Nanobody substitutions against a Paenibacillaceae RNA polymerase sequence

The surface this nanobody covers is mostly helical, with a short loop at one edge and hydrophobic side chains lying among charged and polar ones. It belongs to a DNA-directed RNA polymerase from Paenibacillaceae, and the sequence may represent just one domain. All structures and outcomes here are computed, and no affinity has been measured.

Target: MRDVMELIQLAQKGDHEAEIELINRYEPLINKYARYNGIINEDCKQQMVLEFIMAIRRFDLSRYNYKKEEGFKKQPSID

Starting nanobody: QVQLQESGGGLVQPGGSLRLSCAASGTTYKLYLLGWYRQAPGKERELVASINYYGSTFYAESVEGRFTISRDNVKNTLYLQMNSLKPEDTAMYYCRDVIFDSWGQGTQVTVSS

Residues are numbered sequentially along each chain, without an antibody numbering scheme. Substitutions are always in the binder. Each design is made from, and compared with, the best so far, called the reference.

Design 1. Is S50G/S56Y harmful or helpful? In CDR2, S50 and S56 both hydrogen-bond to target H16, and S56 also bonds to the backbone of target G14. Result: Harmful, apparently, with a large predicted loss. The model cannot place the binder reliably. Removing both small hydroxyl side chains may undo the polar fit around the histidine.

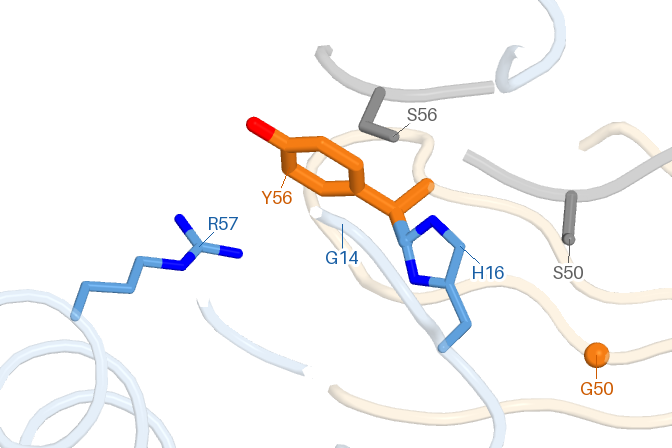
S50G/S56Y near target G14, H16 and R57, with old side chains gray, new ones orange and target residues blue. The close-ups each come from a single predicted structure, whose polar contacts are dashed; the text goes by what most predictions agree on, which may be fewer bonds.

Design 2. Is Y54K/F100G worth making? Y54 in CDR2 rests against target R57, and F100 in CDR3 covers target E42, K45, Q46 and V49. Result: Probably not; binding is predicted to fall sharply. No dependable complex emerges. Lysine could repel the arginine, and glycine leaves no side chain to cover the helix.

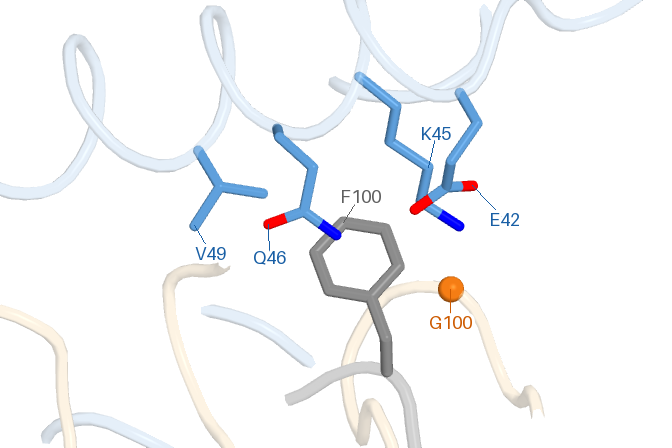
F100G with target E42, K45, Q46 and V49.

Design 3. Is the I99V/F100L variant expected to bind worse? In CDR3, I99 touches target I23 and V49, next to F100 on target E42, K45, Q46 and V49. Result: No, it is predicted to bind better, and it becomes the reference. V99 now meets target K45, Q46 and V49, while L100 keeps E42 and K45. The backbones of binder V2 and Y32 gain hydrogen bonds to target E42 and Q46, although CDR2 loses bonds to target E19 and G14. The smaller hydrophobic pair may let the binder settle closer to this helix.

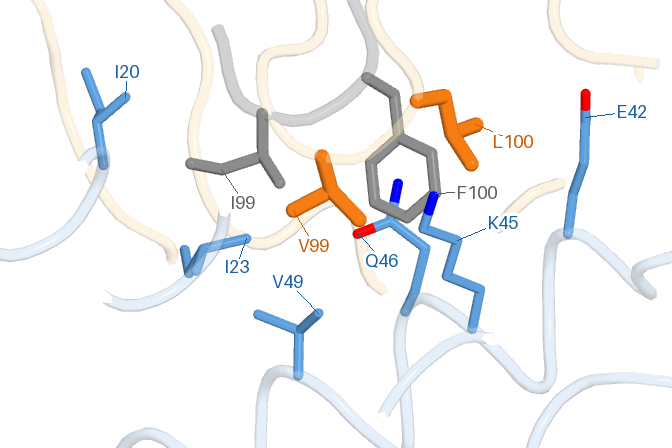
I99V/F100L with target I20, I23, E42, K45, Q46 and V49.

Design 4. Does T28L/K30E/Y32M harm or help? In CDR1, T28 hydrogen-bonds to target D43 and K30 lies against target L50. Y32 bonds to target E19 and Q46 and contacts I23, V49, L50 and I53. Result: It harms predicted binding severely. The binder's placement becomes uncertain. Losing the hydroxyls at 28 and 32, or adding negative charge near an acidic surface, could be responsible.

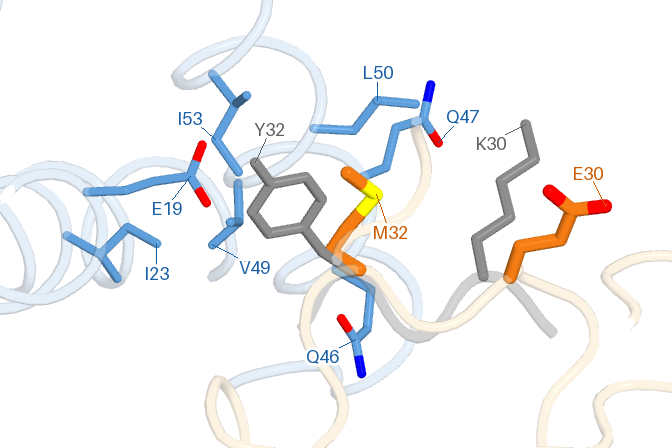
K30E/Y32M with target E19, I23, Q46, Q47, V49, L50 and I53.

Design 5. Would S56G/V99I be worthwhile? S56 hydrogen-bonds to target H16 through both backbone and side chain, and V99 sits against target K45, Q46 and V49. Result: Probably not; weaker binding is predicted. G56 only grazes H16. I99 reaches target I23 and gains a backbone bond to K45, but binder L33, Y54 and V98 lose contact with target H16, L50 and I20, respectively. Those losses may outweigh the gains.

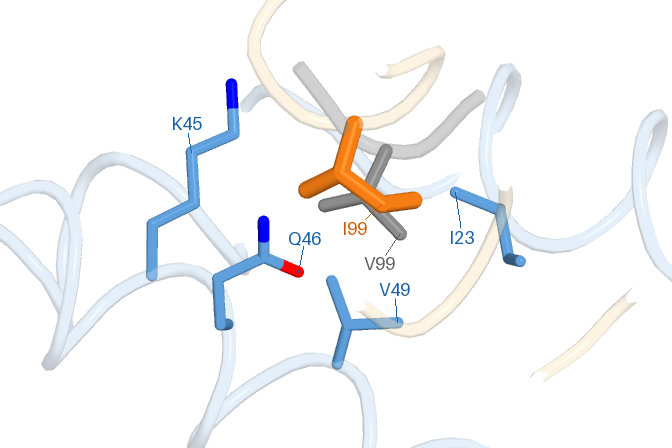
V99I with target I23, K45, Q46 and V49.

Design 6. Will Y29D/Y32D/I51M weaken predicted binding? Y29 in CDR1 brushes target D43, and I51 in CDR2 brushes target H16. Y32 spans the hydrophobic patch between target E19 and Q46. Result: Yes, the prediction is far worse. No trustworthy arrangement is found. The aspartates plausibly repel target D43 and E19, and losing the ring would uncover the patch.

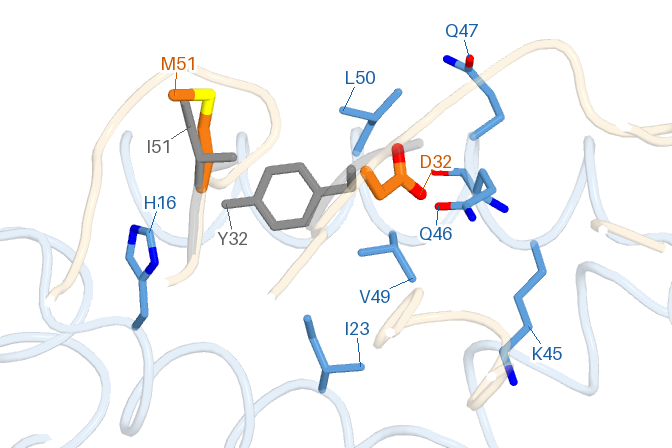
Y32D/I51M laid onto the earlier design's pose, with target H16, I23, K45, Q46, Q47, V49 and L50.

Design 7. Is K30L/S50Y/Y54E harmful or helpful? K30 and Y54 both touch target L50, while S50 hydrogen-bonds to target H16. Result: Very harmful, according to the prediction. E54 forms a salt bridge with target R57, but L30 only skims target Q46, and Y50 leans on target H16 and I20 without the serine's bond. Binder Y32, L33 and F58 lose packing against target E19, H16 and E17, respectively. The bulky Y50 may push its neighbors away.

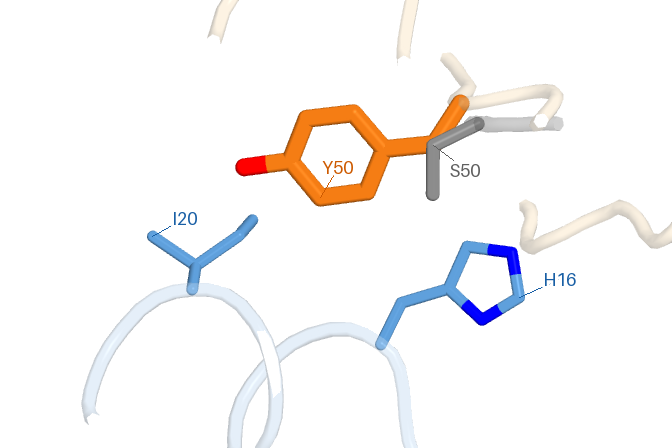
S50Y with target H16 and I20.

Design 8. Is K30I/F58N worth a try? K30 contacts target L50, and F58 in CDR2 lies against target H16 and E17. Result: Probably, yes. A gain in binding is predicted, and this becomes the reference. N58 hydrogen-bonds to the target backbone at G14 and H16, and binder N52 regains its bond to target E19. I30 makes only glancing contact with target Q46. An amide seems suited to this exposed backbone, though the contributions of the substitutions cannot be separated.

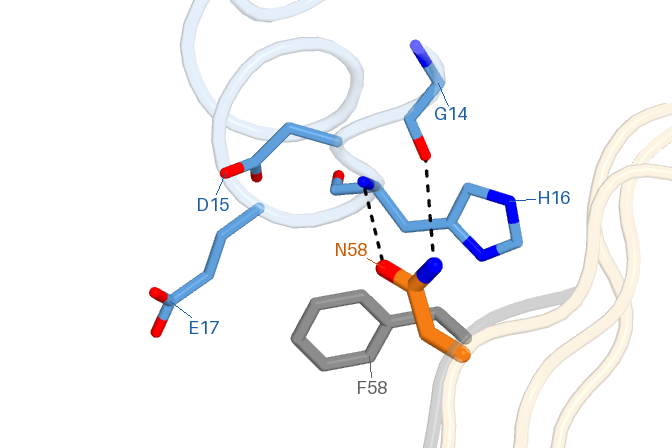
F58N with target G14, D15, H16 and E17.

Design 9. Is N52Y/S56N expected to bind worse? In CDR2, N52 touches target H16 and hydrogen-bonds to E19, while S56 bonds to target G14 and H16. Result: Yes, much worse in the prediction. The model finds no convincing way to seat the binder. A large ring at 52 may disrupt the close polar network around the histidine.

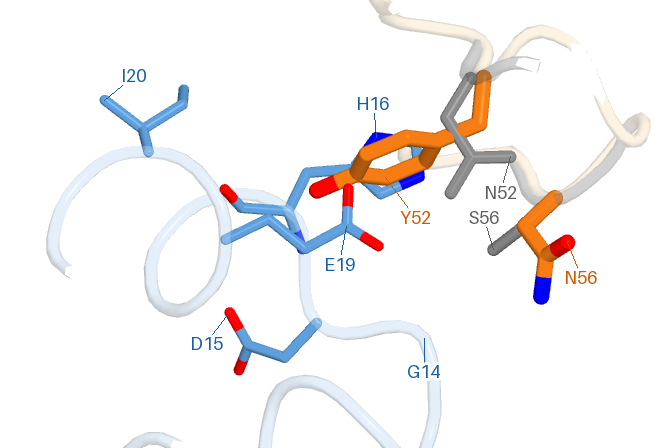
N52Y/S56N laid onto the earlier design's pose, with target G14, D15, H16, E19 and I20.

Design 10. Does L31V/D97P hurt or help? L31 in CDR1 rests on target Q46, and D97 in CDR3 hydrogen-bonds to the same glutamine. Result: It apparently hurts, with a steep predicted drop. The modelled complex is unreliable. Proline cannot reproduce the carboxylate's hydrogen bond and may also distort CDR3.

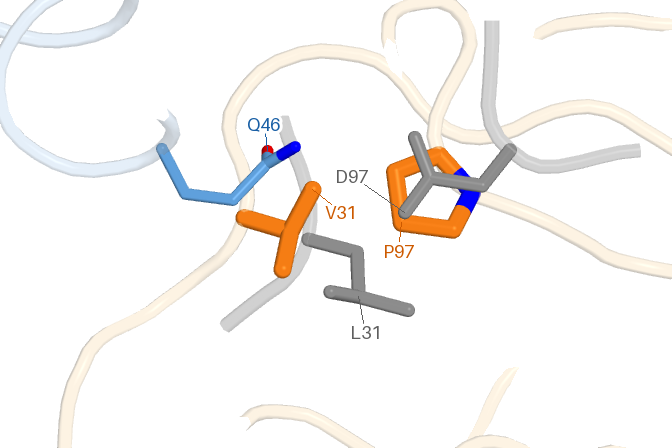
L31V/D97P with target Q46.

Design 11. Is Y29R/Y32H worth making? Y29 contacts target D43. Y32 bonds to target E19 and Q46 and covers V49, L50 and I53. Result: Probably not; predicted binding falls a long way. R29 touches target D43 and hydrogen-bonds to Q47. H32 keeps the bonds to E19 and Q46 but no longer presses against E19 or L50. Preserving hydrogen bonds may not be enough when the smaller, more polar ring covers less of the patch.

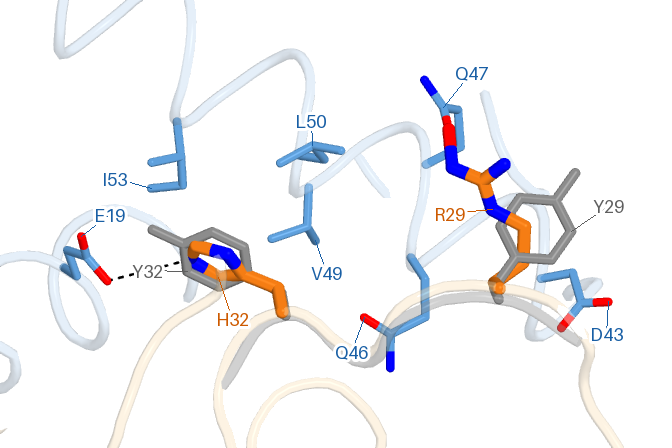
Y29R/Y32H with target E19, D43, Q46, Q47, V49, L50 and I53.

Design 12. Is the L33M/S50T/D97L variant predicted to bind less well? L33 in CDR1 nestles against target H16 and I20, while S50 and D97 hydrogen-bond to target H16 and Q46, respectively. Result: Yes, a large loss is predicted. No binding arrangement can be trusted. Leucine removes the polar partner for Q46, and the other changes may disturb the fit around H16.

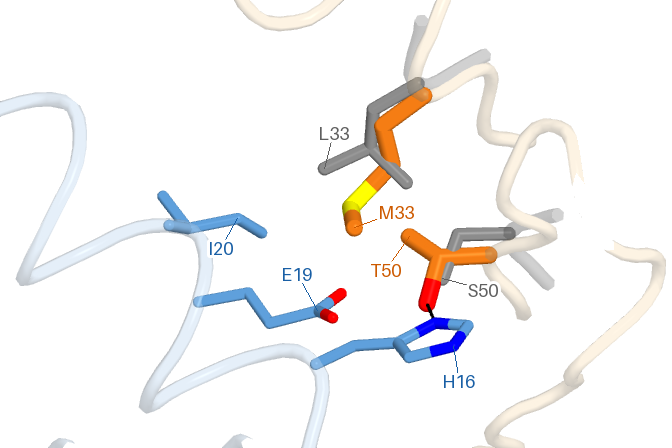
L33M/S50T with target H16, E19 and I20.

Design 13. Is L33F/L100F harmful or helpful? L33 touches target H16 and I20, and L100 touches target E42 and K45. Result: Harmful, apparently, by a wide predicted margin. Both rings keep these partners. F33 also reaches target E19, while binder Y32 loses its packing there. Crowding is possible, but the contacts do not explain so large a loss.

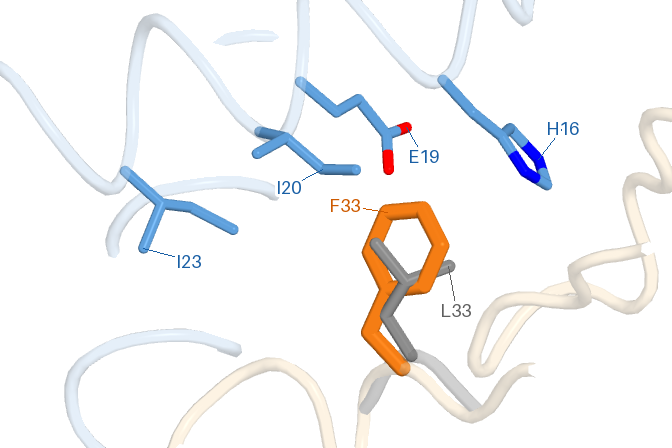
L33F with target H16, E19, I20 and I23.

Design 14. Would Y29S/L31P/L34M be worthwhile? In CDR1, Y29 lies against target D43, L31 lies against target Q46, and L34 has no consistent target contact. Result: Probably, yes. Stronger binding is predicted, making this the reference. S29 hydrogen-bonds to D43 through side chain and backbone, and binder T28 adds a backbone bond to it. P31 only brushes Q46, and M34 makes no lasting contact. A small serine, perhaps aided by a proline-stiffened loop, may let CDR1 close around the carboxylate.

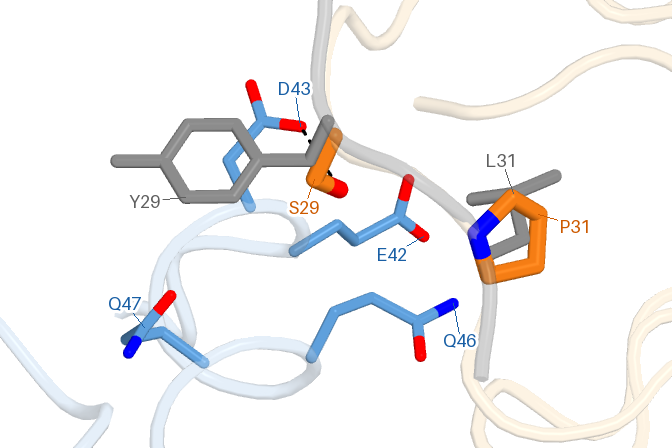
Y29S/L31P with target E42, D43, Q46 and Q47.

Design 15. Is I51V/T57N expected to bind worse? Both CDR2 residues make only marginal contact with target H16. Result: No, about equally well in the prediction, so the reference stays. V51 and N57 are just as peripheral, which probably explains why these modest changes matter little.

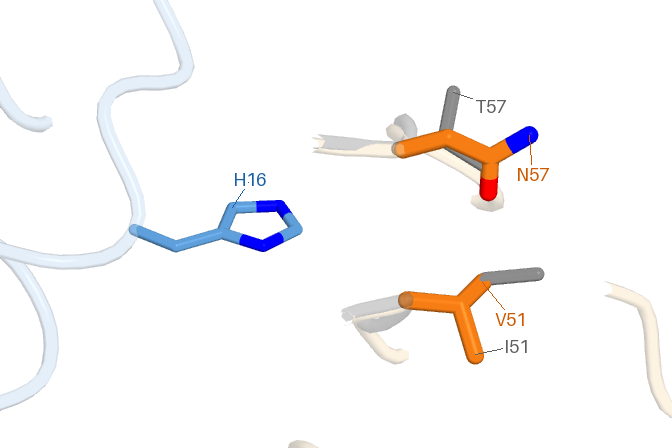
I51V/T57N with target H16.

Design 16. Does I51A/D97S harm or help? I51 grazes target H16, while D97 hydrogen-bonds to target Q46. Result: It harms predicted binding greatly. A51 stays peripheral, and S97 scarcely reaches Q46. Binder S29 gains a bond to that glutamine, but binder Y32 loses its own, along with its contact with target L50. D97 may hold Q46 in position for Y32, although alanine at 51 could also loosen the binder's fold.

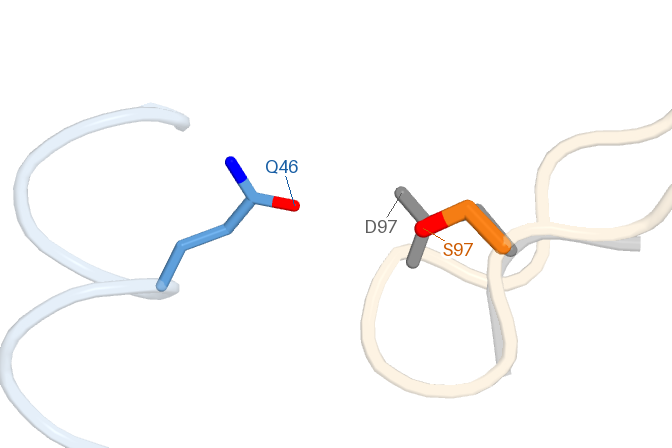
D97S with target Q46.

Design 17. Is Y53V/S56Q worth making? In CDR2, Y53 rests on target L50, and S56 bonds to target H16 through backbone and side chain. Result: Not for binding; little change is expected, and the reference stays. V53 largely withdraws from L50. Q56 keeps the backbone bond to H16 and hydrogen-bonds to target R57, while binder N52 gains a bond to H16. These gains may offset the losses.

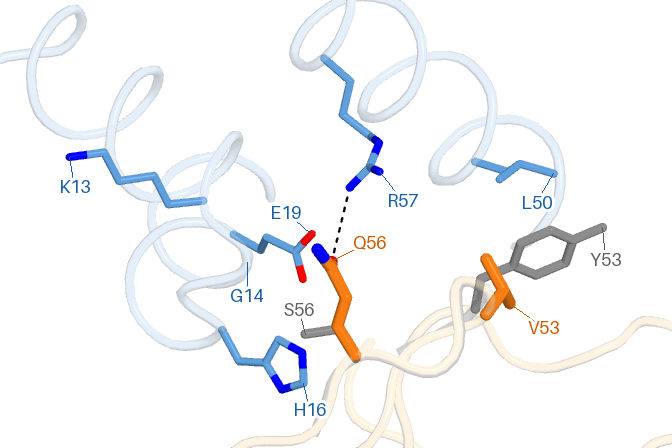
Y53V/S56Q with target K13, G14, H16, E19, L50 and R57.

The best overall is design 14, which carries Y29S/K30I/L31P/L34M/F58N/I99V/F100L, accumulated from designs 3, 8 and 14. It is predicted to bind far better than the starting nanobody, and its interface is modelled with confidence.

Final nanobody: QVQLQESGGGLVQPGGSLRLSCAASGTTSIPYLMGWYRQAPGKERELVASINYYGSTNYAESVEGRFTISRDNVKNTLYLQMNSLKPEDTAMYYCRDVVLDSWGQGTQVTVSS

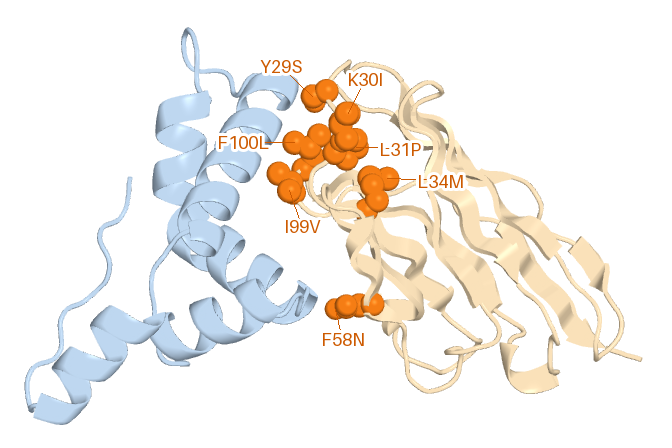
The whole final complex, with the target pale blue, the binder pale orange and side chains that differ from the start as orange spheres.

What does this target want from a binder? Since substitutions always came in groups, preferences at single positions remain inferences. At the center, the predictions favor tyrosine at binder position 32, covering target V49, L50 and I53 while bonding to E19 and Q46, together with aspartate at 97 as another partner for Q46. Around target G14, H16 and E19, they favor compact polar binder residues, S50, N52 and N58, with serine or glutamine at 56. Target D43 appears best served by the hydroxyls and backbone of binder T28 and S29. Moderate aliphatic side chains suit the remaining surface: binder L33 and V98 against target I20, and binder V99 and L100 along the helix from target E42 to V49.

The predictions argue against replacing binder Y32 or D97, placing bulky rings at 33, 50 or 52, introducing acidic residues into CDR1, or putting glycine at 50, 56 or 100. Modest changes at binder 51, 53 and 57 appear tolerated. Throughout, they favor preserving the central packing and hydrogen bonds over gaining a new contact at the edge.